The target is the DUF5615 family PIN-like protein from Mobiluncus mulieris.

Target sequence: MPKARFFIDRCLESPSLIKGLREAGLDVVTMRDVFGDRGEQVTDLEWLRYCGQHNLIALTKDSRISRNQVEREAVIANKVRYVRTTAAGLRIDMIQDRILQHRKKLENLINQAGPTFHKIDGFGFTNETLKMLKKSQHPSNQ

Starting nanobody, numbered sequentially along the chain: DVQLQASGGGSVQAGGSLRLSCVASQNISSLAGIGWYRQVPGSQRERVALIYGEYILYAGSVEGRFTISRDNAKNSIYLQMNNLKPEDSAVYYCRALDGGFYWGQGTQVTVSS

The two are predicted to dock like this:
């Protein structure tokens, strides 16, 4: 069985968080590791396509921006295993603890066919796949 | 890249039926998603029916009246539209998701009272 590998979105790309996750034994790659200096120019479709092509589980911070529609469709189009972490107001060590608390479930996502949508929050690890599929009423303008 | 060709549009009286077809340039069983959207002038395109692997999703306004199906041998999907209403009048588009997003050309459906 392949070992789970995680792609860390730039909203979670804190050096201390990345170091902590790696020291705990998670196999993580970051936006900078993959795309280098192009980071600000990388679209949601590009990095999510990379995740699909390389069987990377996407780890992101919860976002309220209008890009959610584009992001959702890119996850679907590339069959990505997608995980969002609600982290508003949390210190980096708290975000790390929240992610690692669900490490076994996160790693087990490699055994599921994508697309999947999951949420990590203060209440747990929730499968949101059907909910997110239903939200894509209008196509992205991309 | 996925190329899509939609057909089967036309005019029909309310209560009637139409069947739309969409032919894809590649094996539709390998696509991440494929289905139908529609657009009324001045509005955004909206989802009608979509296949995502084993999931089939319908817009609430068409559920029970429209049925999406596929024929893998012909690389085609279909939309059977029964009990048509004037509000179903729109340009219907086939769309595929496979690494990216791909649209077919539209086919006009007009339902008269």
């Amino acid at each position: 069985m392949p070992k789970a590998r995680f792609f860390i979105d730039r909203c979670l790309e804190s050096p201390s968080l990345i170091k902590g996750l790696r020291e705990a034994g998670l196999d993580v790659v970051t936006m900078r590791d993959v795309f280098g200096d192009r980071g600000e120019q990388v679209t949601d479709l590009e990095w999510l396509r990379y995740c699909g092509q390389h069987n990377l589980i996407a780890l992101t911070k919860d976002s309220r921006i209008s890009r959610n529609q584009v992001e959702r469709e890119a996850v679907i189009a590339n069959k990505v295993r997608y995980v969002r972490t609600t982290a508003a107001g949390l210190r980096i060590d708290m975000i790390q603890d929240r992610i690692l608390q669900h490490r076994k479930k996160l790693e087990n996502l490699i055994n599921q066919a994508g697309p999947t949508f999951h949420k990590i929050d203060g209440f747990g690890f929730t499968n949101e796949t059907l909910k997110m599929l239903k939200k894509s009423q209008h196509p992205s303008n991309q | 890249d996925v190329q899509l060709q939609a057909s089967g549009g036309g005019s029909v009286q309310a209560g009637g039926s139409l069947r739309l077809s969409c032919v894809a340039s590649q094996n539709i069983s390998s696509l991440a998603g494929i289905g139908w959207y529609r657009q009324v002038p001045g509005s955004q395109r909206e989802r009608v029916a979509l296949i995502y692997g084993e999931y089939i999703l319908y817009a609430g306004s068409v559920e029970g009246r429209f049925t999406i199906s596929r024929d893998n041998a012909k690389n085609s999907i279909y939309l059977q539209m029964n009990n048509l209403k004037p509000e179903d009048s729109a340009v219907y588009y086939c769309r595929a998701l496979d690494g990216g997003f791909y649209w077919g050309q539209g086919t006009q459906v007009t339902v008269s009272s």

All the structures here, and every effect on binding described, come from a computational prediction model; none has been measured at the bench.

The first mutant carries R95K, L97V and F101Y, all in CDR3. The modelled interaction gets much weaker, so the parent stays as it is. In the parent, R95 forms a salt bridge with the target's E73 and touches P139, L97 packs against I76 and A77, and F101 sits among L45, E73, A74 and A77. The model finds no reliable placement for the mutant. Each mutation is conservative, but V97 is smaller than leucine and Y101 brings a polar hydroxyl to a largely greasy site, which may be part of the problem. The three can't be separated.

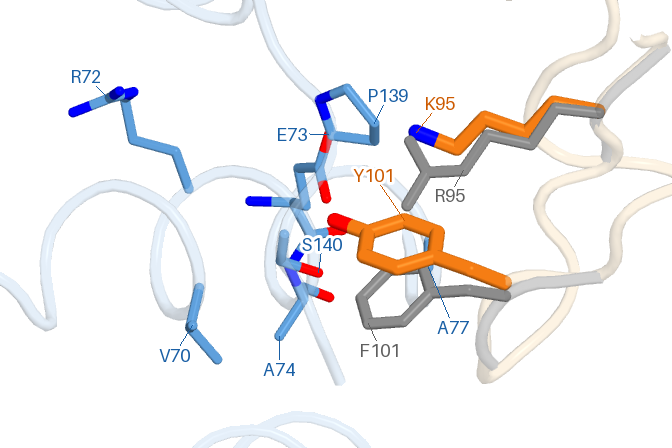
R95K and F101Y near the target's E73, A74, A77 and P139, with the old side chains in gray, the new ones in orange and the target in blue. Throughout, dashed lines are the polar contacts of just the one model drawn; a bond that most other predictions lack is treated as absent in the text.

The next mutant combines Y55R and L57V in CDR2 with F101H in CDR3. Again the modelled interaction weakens greatly, and the parent is kept. Y55 packs on the target's L130 and L133, L57 also rests on L133, and F101 has the contacts already described. The prediction no longer settles on a confident pose. A plausible reason is that R55 puts a charge beside two leucines, though the other mutations may matter as much.

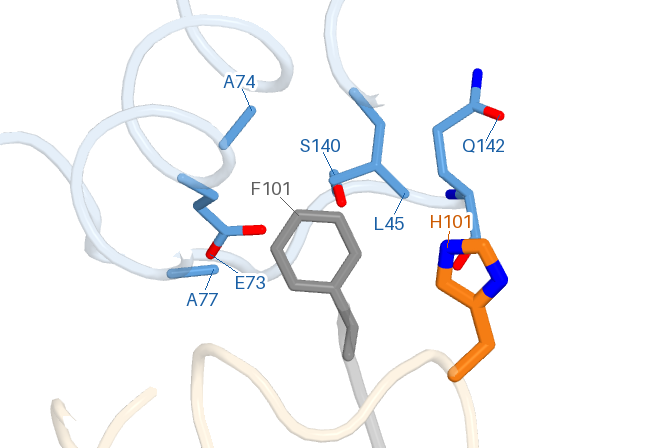
F101H near the target's L45, E73, A74 and A77.

L57F is tested alone. It makes the modelled interaction much weaker, and the parent doesn't change. L57, in CDR2, packs on the target's L133. Phenylalanine is just as hydrophobic, so lost greasiness can't be the explanation; its larger ring may simply be too big for the space. No dependable pose remains to show where the ring would go.

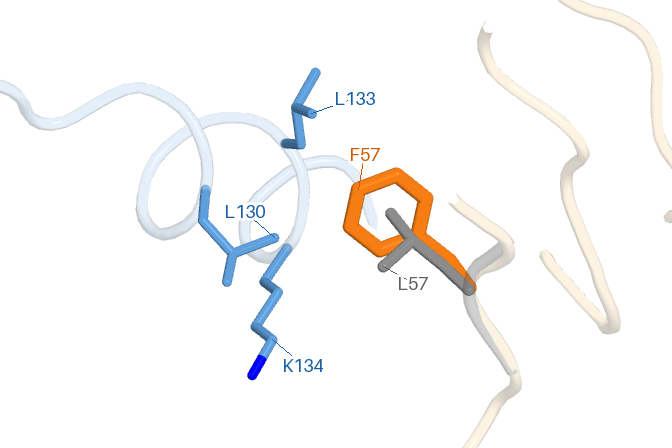
L57F near the target's L130, L133 and K134.

Three neighbors in CDR3 change together next: D98N, G99N and G100D. The modelled interaction is far weaker, and the parent carries on. D98 and G100 make only slight contacts with the target, but the backbone of G99 hydrogen-bonds with R49, A77 and N78. The mutant has no trustworthy pose. Two glycines gain side chains here, and the added bulk may disturb that close backbone contact, although D98N can't be ruled out as a contributor.

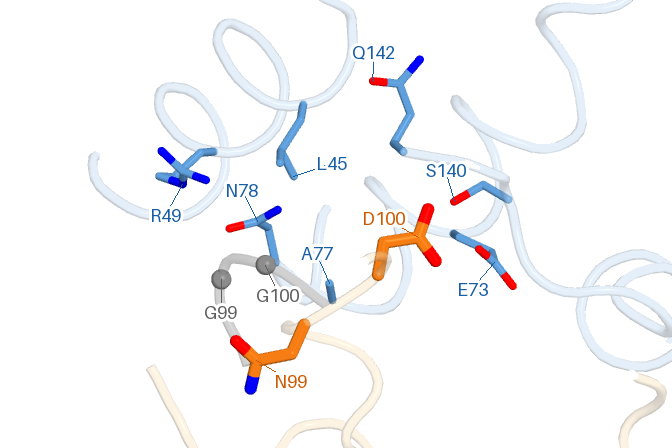
G99N and G100D near the target's R49, E73, A77 and N78.

L97E, G99E and F101E place three glutamates in CDR3. The modelled interaction becomes much weaker, so the parent is retained. L97 and F101 pack on mostly hydrophobic target residues, and F101 also lies against the acidic E73. The model can't place the mutant with confidence. Negative charges close to E73 would be expected to repel it, a likely but unproven reason, with the shares of the three mutations unknown.

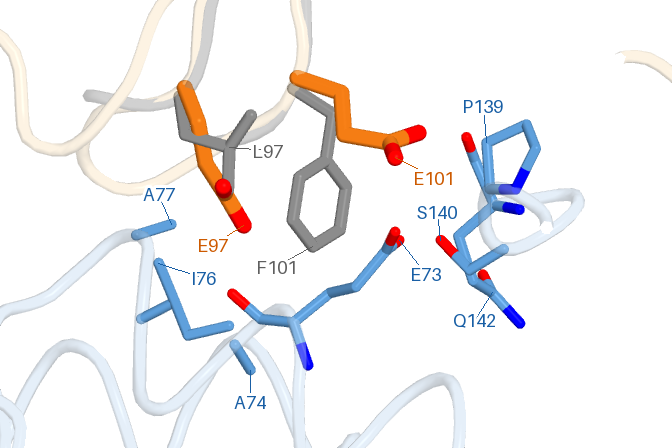
L97E and F101E near the target's E73, A74, I76 and A77.

G99D isolates one CDR3 position. The modelled interaction gets weaker, though the drop is less severe than in the mutants so far, and the parent stands. G99 has no side chain, and its backbone hydrogen-bonds with the target's R49, A77 and N78. With aspartate there, the predicted pose is no longer reliable. The new side chain probably needs room that this close contact doesn't offer.

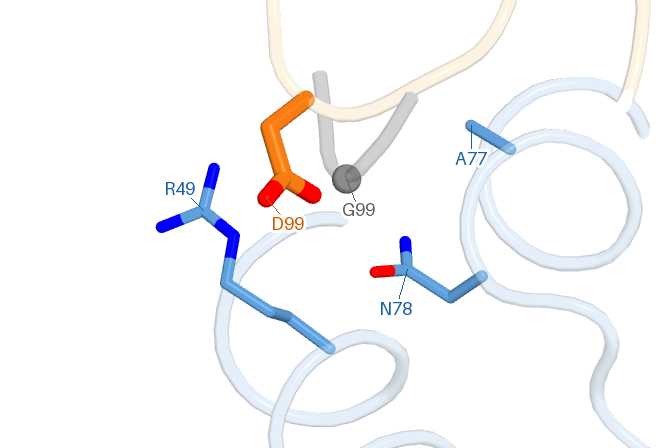
G99D near the target's R49, A77 and N78.

Another mutant joins Y52W in CDR2 to R95S and L97F in CDR3. The modelled interaction is much weaker, and the parent is unchanged. Y52 packs on the target's I76 and L133, R95 pairs with E73, and L97 covers I76 and A77. None of these contacts can be traced in the mutant, which lacks a confident pose. S95 is uncharged and can't replace the salt bridge, which may explain some of the loss; the two larger aromatics may account for the rest.

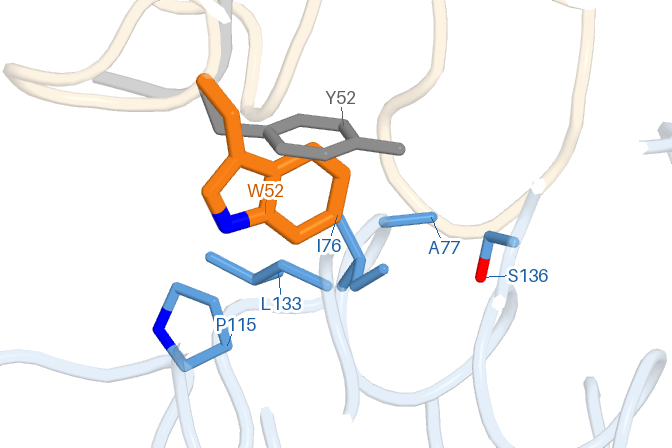
Y52W near the target's I76, A77, P115 and L133.

A32P in CDR1 is combined with D98R and G100T in CDR3. The modelled interaction weakens sharply, leaving the parent in place. A32 is a small residue packed on the target's A77 and K79, while D98 and G100 lie at the edge of contact. The mutant gives no firm pose. Proline is rigid and may alter the shape of CDR1, but the data don't separate it from the other two mutations.

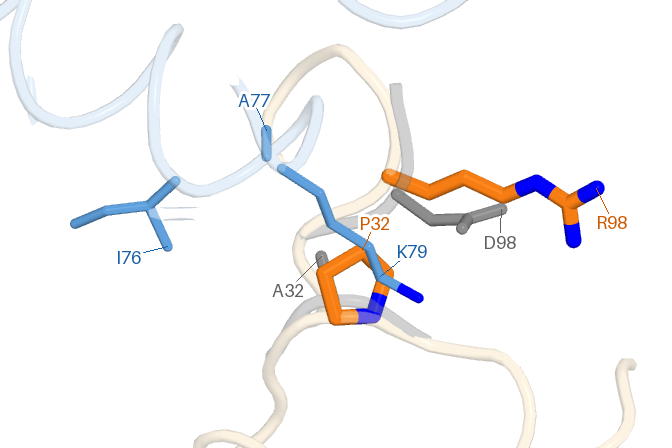
A32P and D98R near the target's I76, A77 and K79.

R95H is a single mutation in CDR3. It makes the modelled interaction much weaker, and the parent persists. R95 makes a salt bridge with the target's E73 and packs on P139. Histidine is shorter and usually carries little charge at neutral pH, so it's probably a poor partner for E73. The model offers no secure pose for it.

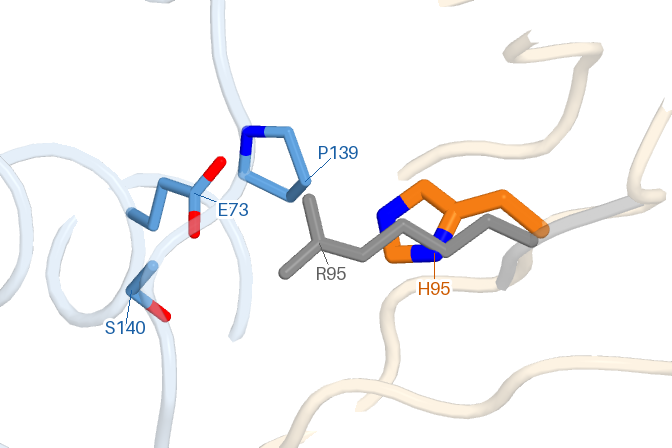
R95H near the target's E73 and P139.

G99I returns to the CDR3 glycine, this time with a hydrophobic side chain. The modelled interaction gets weaker, and the parent is kept. The binder is now predicted in a different pose, where I99 has no steady contact with the target, so the backbone hydrogen bonds of G99 are gone. Since isoleucine is uncharged, bulk looks like a more general problem here than charge.

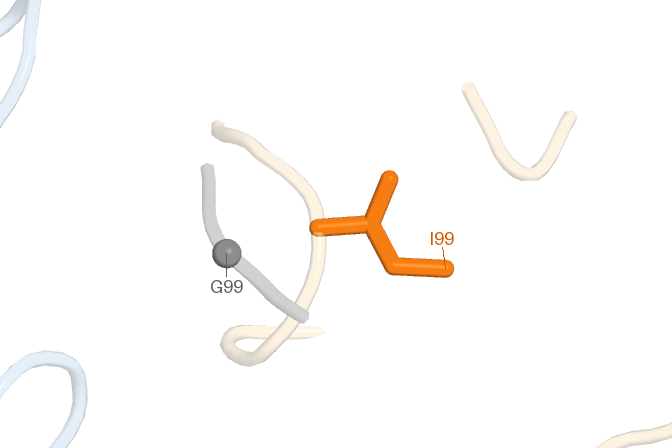
G99I, with the old binder laid onto the new pose and no target residue close enough to be drawn.

Y52T replaces a large CDR2 aromatic with a small polar residue. The modelled interaction gets much stronger, and this mutant becomes the parent. Y52 packs on the target's I76 and L133, whereas T52 only grazes I76. Elsewhere, framework residue Y37 gains a hydrogen bond to E73, while R45 loses its contacts with H138 and P139, and R47 loses one with Q137. The contact list alone doesn't explain so large a gain; relief of crowding around position 52 is a reasonable guess.

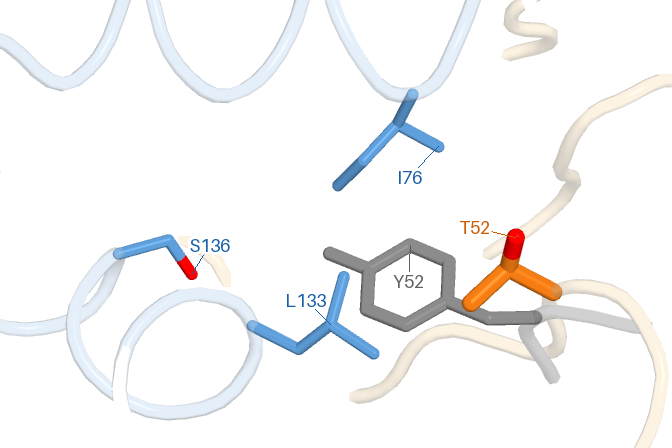
Y52T near the target's I76, L133 and S136.

On this new parent, L50R in CDR2 is paired with L97W and G99F in CDR3. The modelled interaction is much weaker, so T52 remains in the parent without these additions. L50 lies near I76, L97 packs on E73, I76 and A77, and G99 makes its backbone hydrogen bonds. No confident pose survives. F99 puts a large ring where the parent has no side chain, a likely source of trouble, though not necessarily the only one.

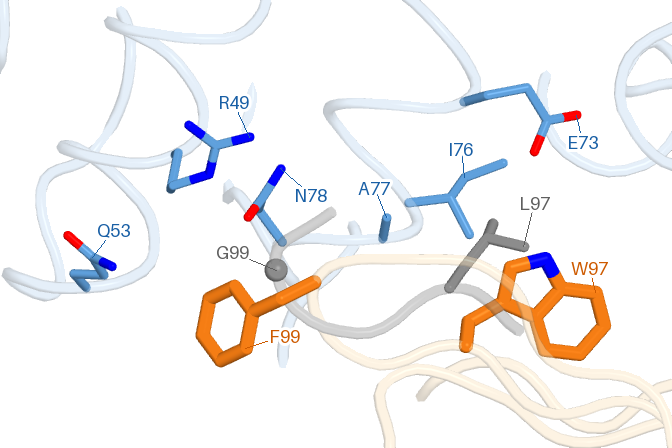
L97W and G99F near the target's R49, E73, I76 and A77.

The next mutant has A32P, T52Y and D98Q. The modelled interaction falls far below the parent's, and the parent holds. T52Y brings back the tyrosine whose removal, on its own, gave a large predicted gain, so the reversal alone could account for much of the loss. What P32 and Q98 add is unclear, as the model gives no reliable contacts for any of the three.

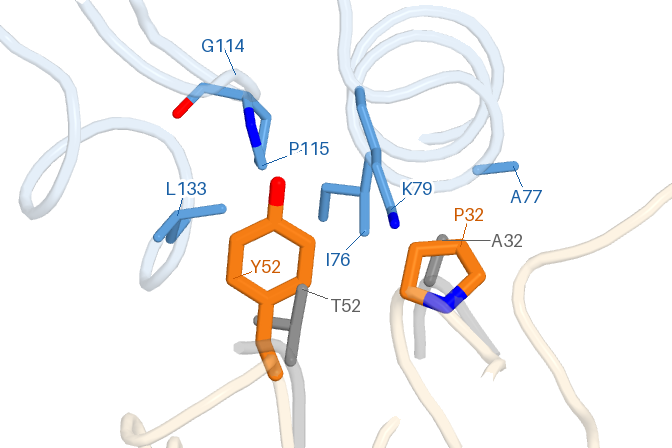
A32P and T52Y near the target's I76, A77, K79 and L133.

T52Y appears again, now with L97I and G100T. The modelled interaction gets much weaker, and the parent is untouched. Isoleucine resembles leucine in size and greasiness but branches differently, so L97I is a mild change on paper. The return of the bulky Y52 is the better-supported suspect. The pose is too uncertain to show what happens to the old contacts with I76 and A77.

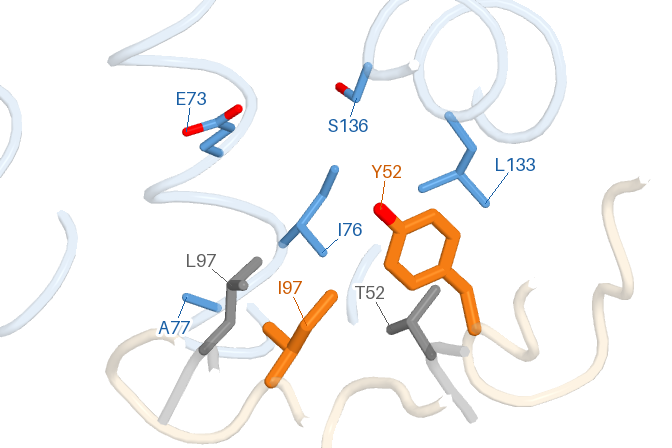
T52Y and L97I near the target's E73, I76, A77 and L133.

T52V and Y55T in CDR2 are joined by D98F in CDR3. The modelled interaction gets stronger, and all three mutations enter the parent. V52 now packs on the target's I76 and P115, a sensible match of hydrophobic surfaces. T55 gives up most of the tyrosine's packing on L130 and L133, and F98 still only skims A77. Meanwhile Q44 reaches H138, R47 bonds to the backbone of K134 and L57 packs on K134, while Y37 loses its packing on E73 and G99 its hydrogen bond to R49. The gain belongs to the set, not to any one mutation.

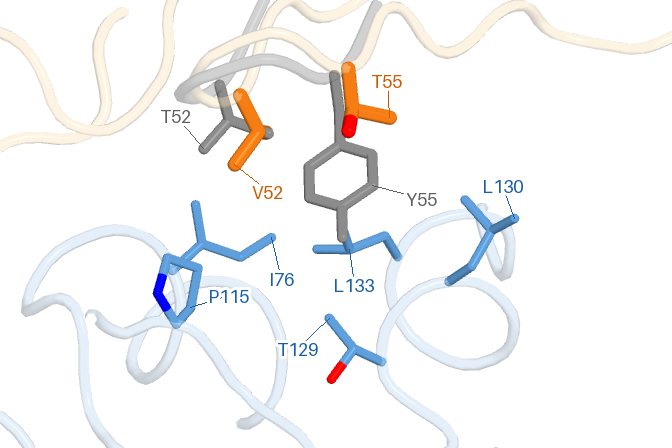
T52V and Y55T near the target's I76, P115, L130 and L133.

A32I, V52Y and G100L are then made together in CDR1, CDR2 and CDR3. The modelled interaction becomes much weaker, and the parent survives intact. A32 packs on the target's A77 and K79, and V52 on I76 and P115. All three replacements are larger, so crowding is a fair inference, but no confident pose exists to confirm it.

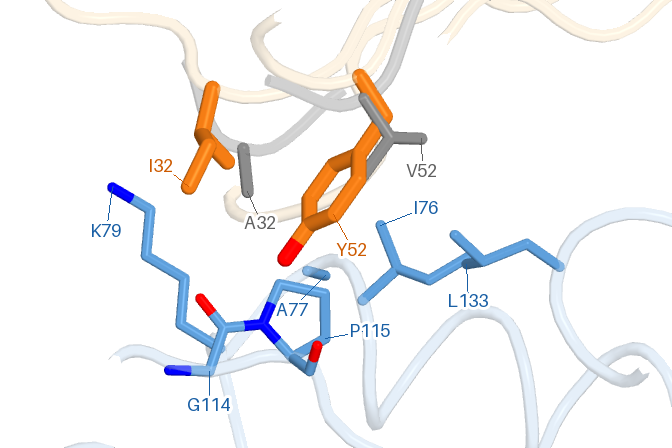
A32I and V52Y near the target's I76, A77, K79 and P115.

The best design is therefore the parent carrying Y52V, Y55T and D98F relative to the start, with a modelled interaction much stronger than the starting nanobody's.

Best nanobody: DVQLQASGGGSVQAGGSLRLSCVASQNISSLAGIGWYRQVPGSQRERVALIVGETILYAGSVEGRFTISRDNAKNSIYLQMNNLKPEDSAVYYCRALFGGFYWGQGTQVTVSS

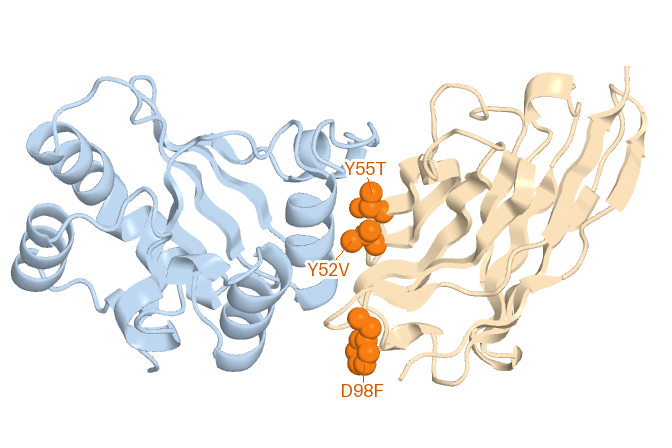
The whole final complex, with the target in pale blue, the binder in pale orange and the side chains that differ from the start as orange spheres.

For this target, the predictions favor a binder that keeps a positive charge facing E73, with arginine at position 95: histidine alone fails there, while lysine and serine fail only in company. They favor glycine at 99, where the backbone bonds with A77 and N78 and every side chain tried does worse, aspartate and isoleucine on their own. Position 52 wants something small: threonine clearly beats tyrosine, and valine does well as part of a set, packing on I76 and P115. Leucine suits 57, next to L133 and K134, and phenylalanine alone is poor there.

Other lessons are less certain because the mutations came together. L97 against I76 and A77, F101 among L45, V70, E73 and A74, and small A32 beside A77 and K79 are all best left alone, as no replacement tried at them helps. The same caution covers G100. Threonine at 55 and phenylalanine at 98 are supported only as partners of V52. In the framework, Y37, Q44, R45 and R47 also hold the predicted interface, bonding with or packing on E73 and the stretch from L133 to H138, but they were never varied. Above all, avoid bulk at 52 and 99, and be wary of acidic side chains near E73.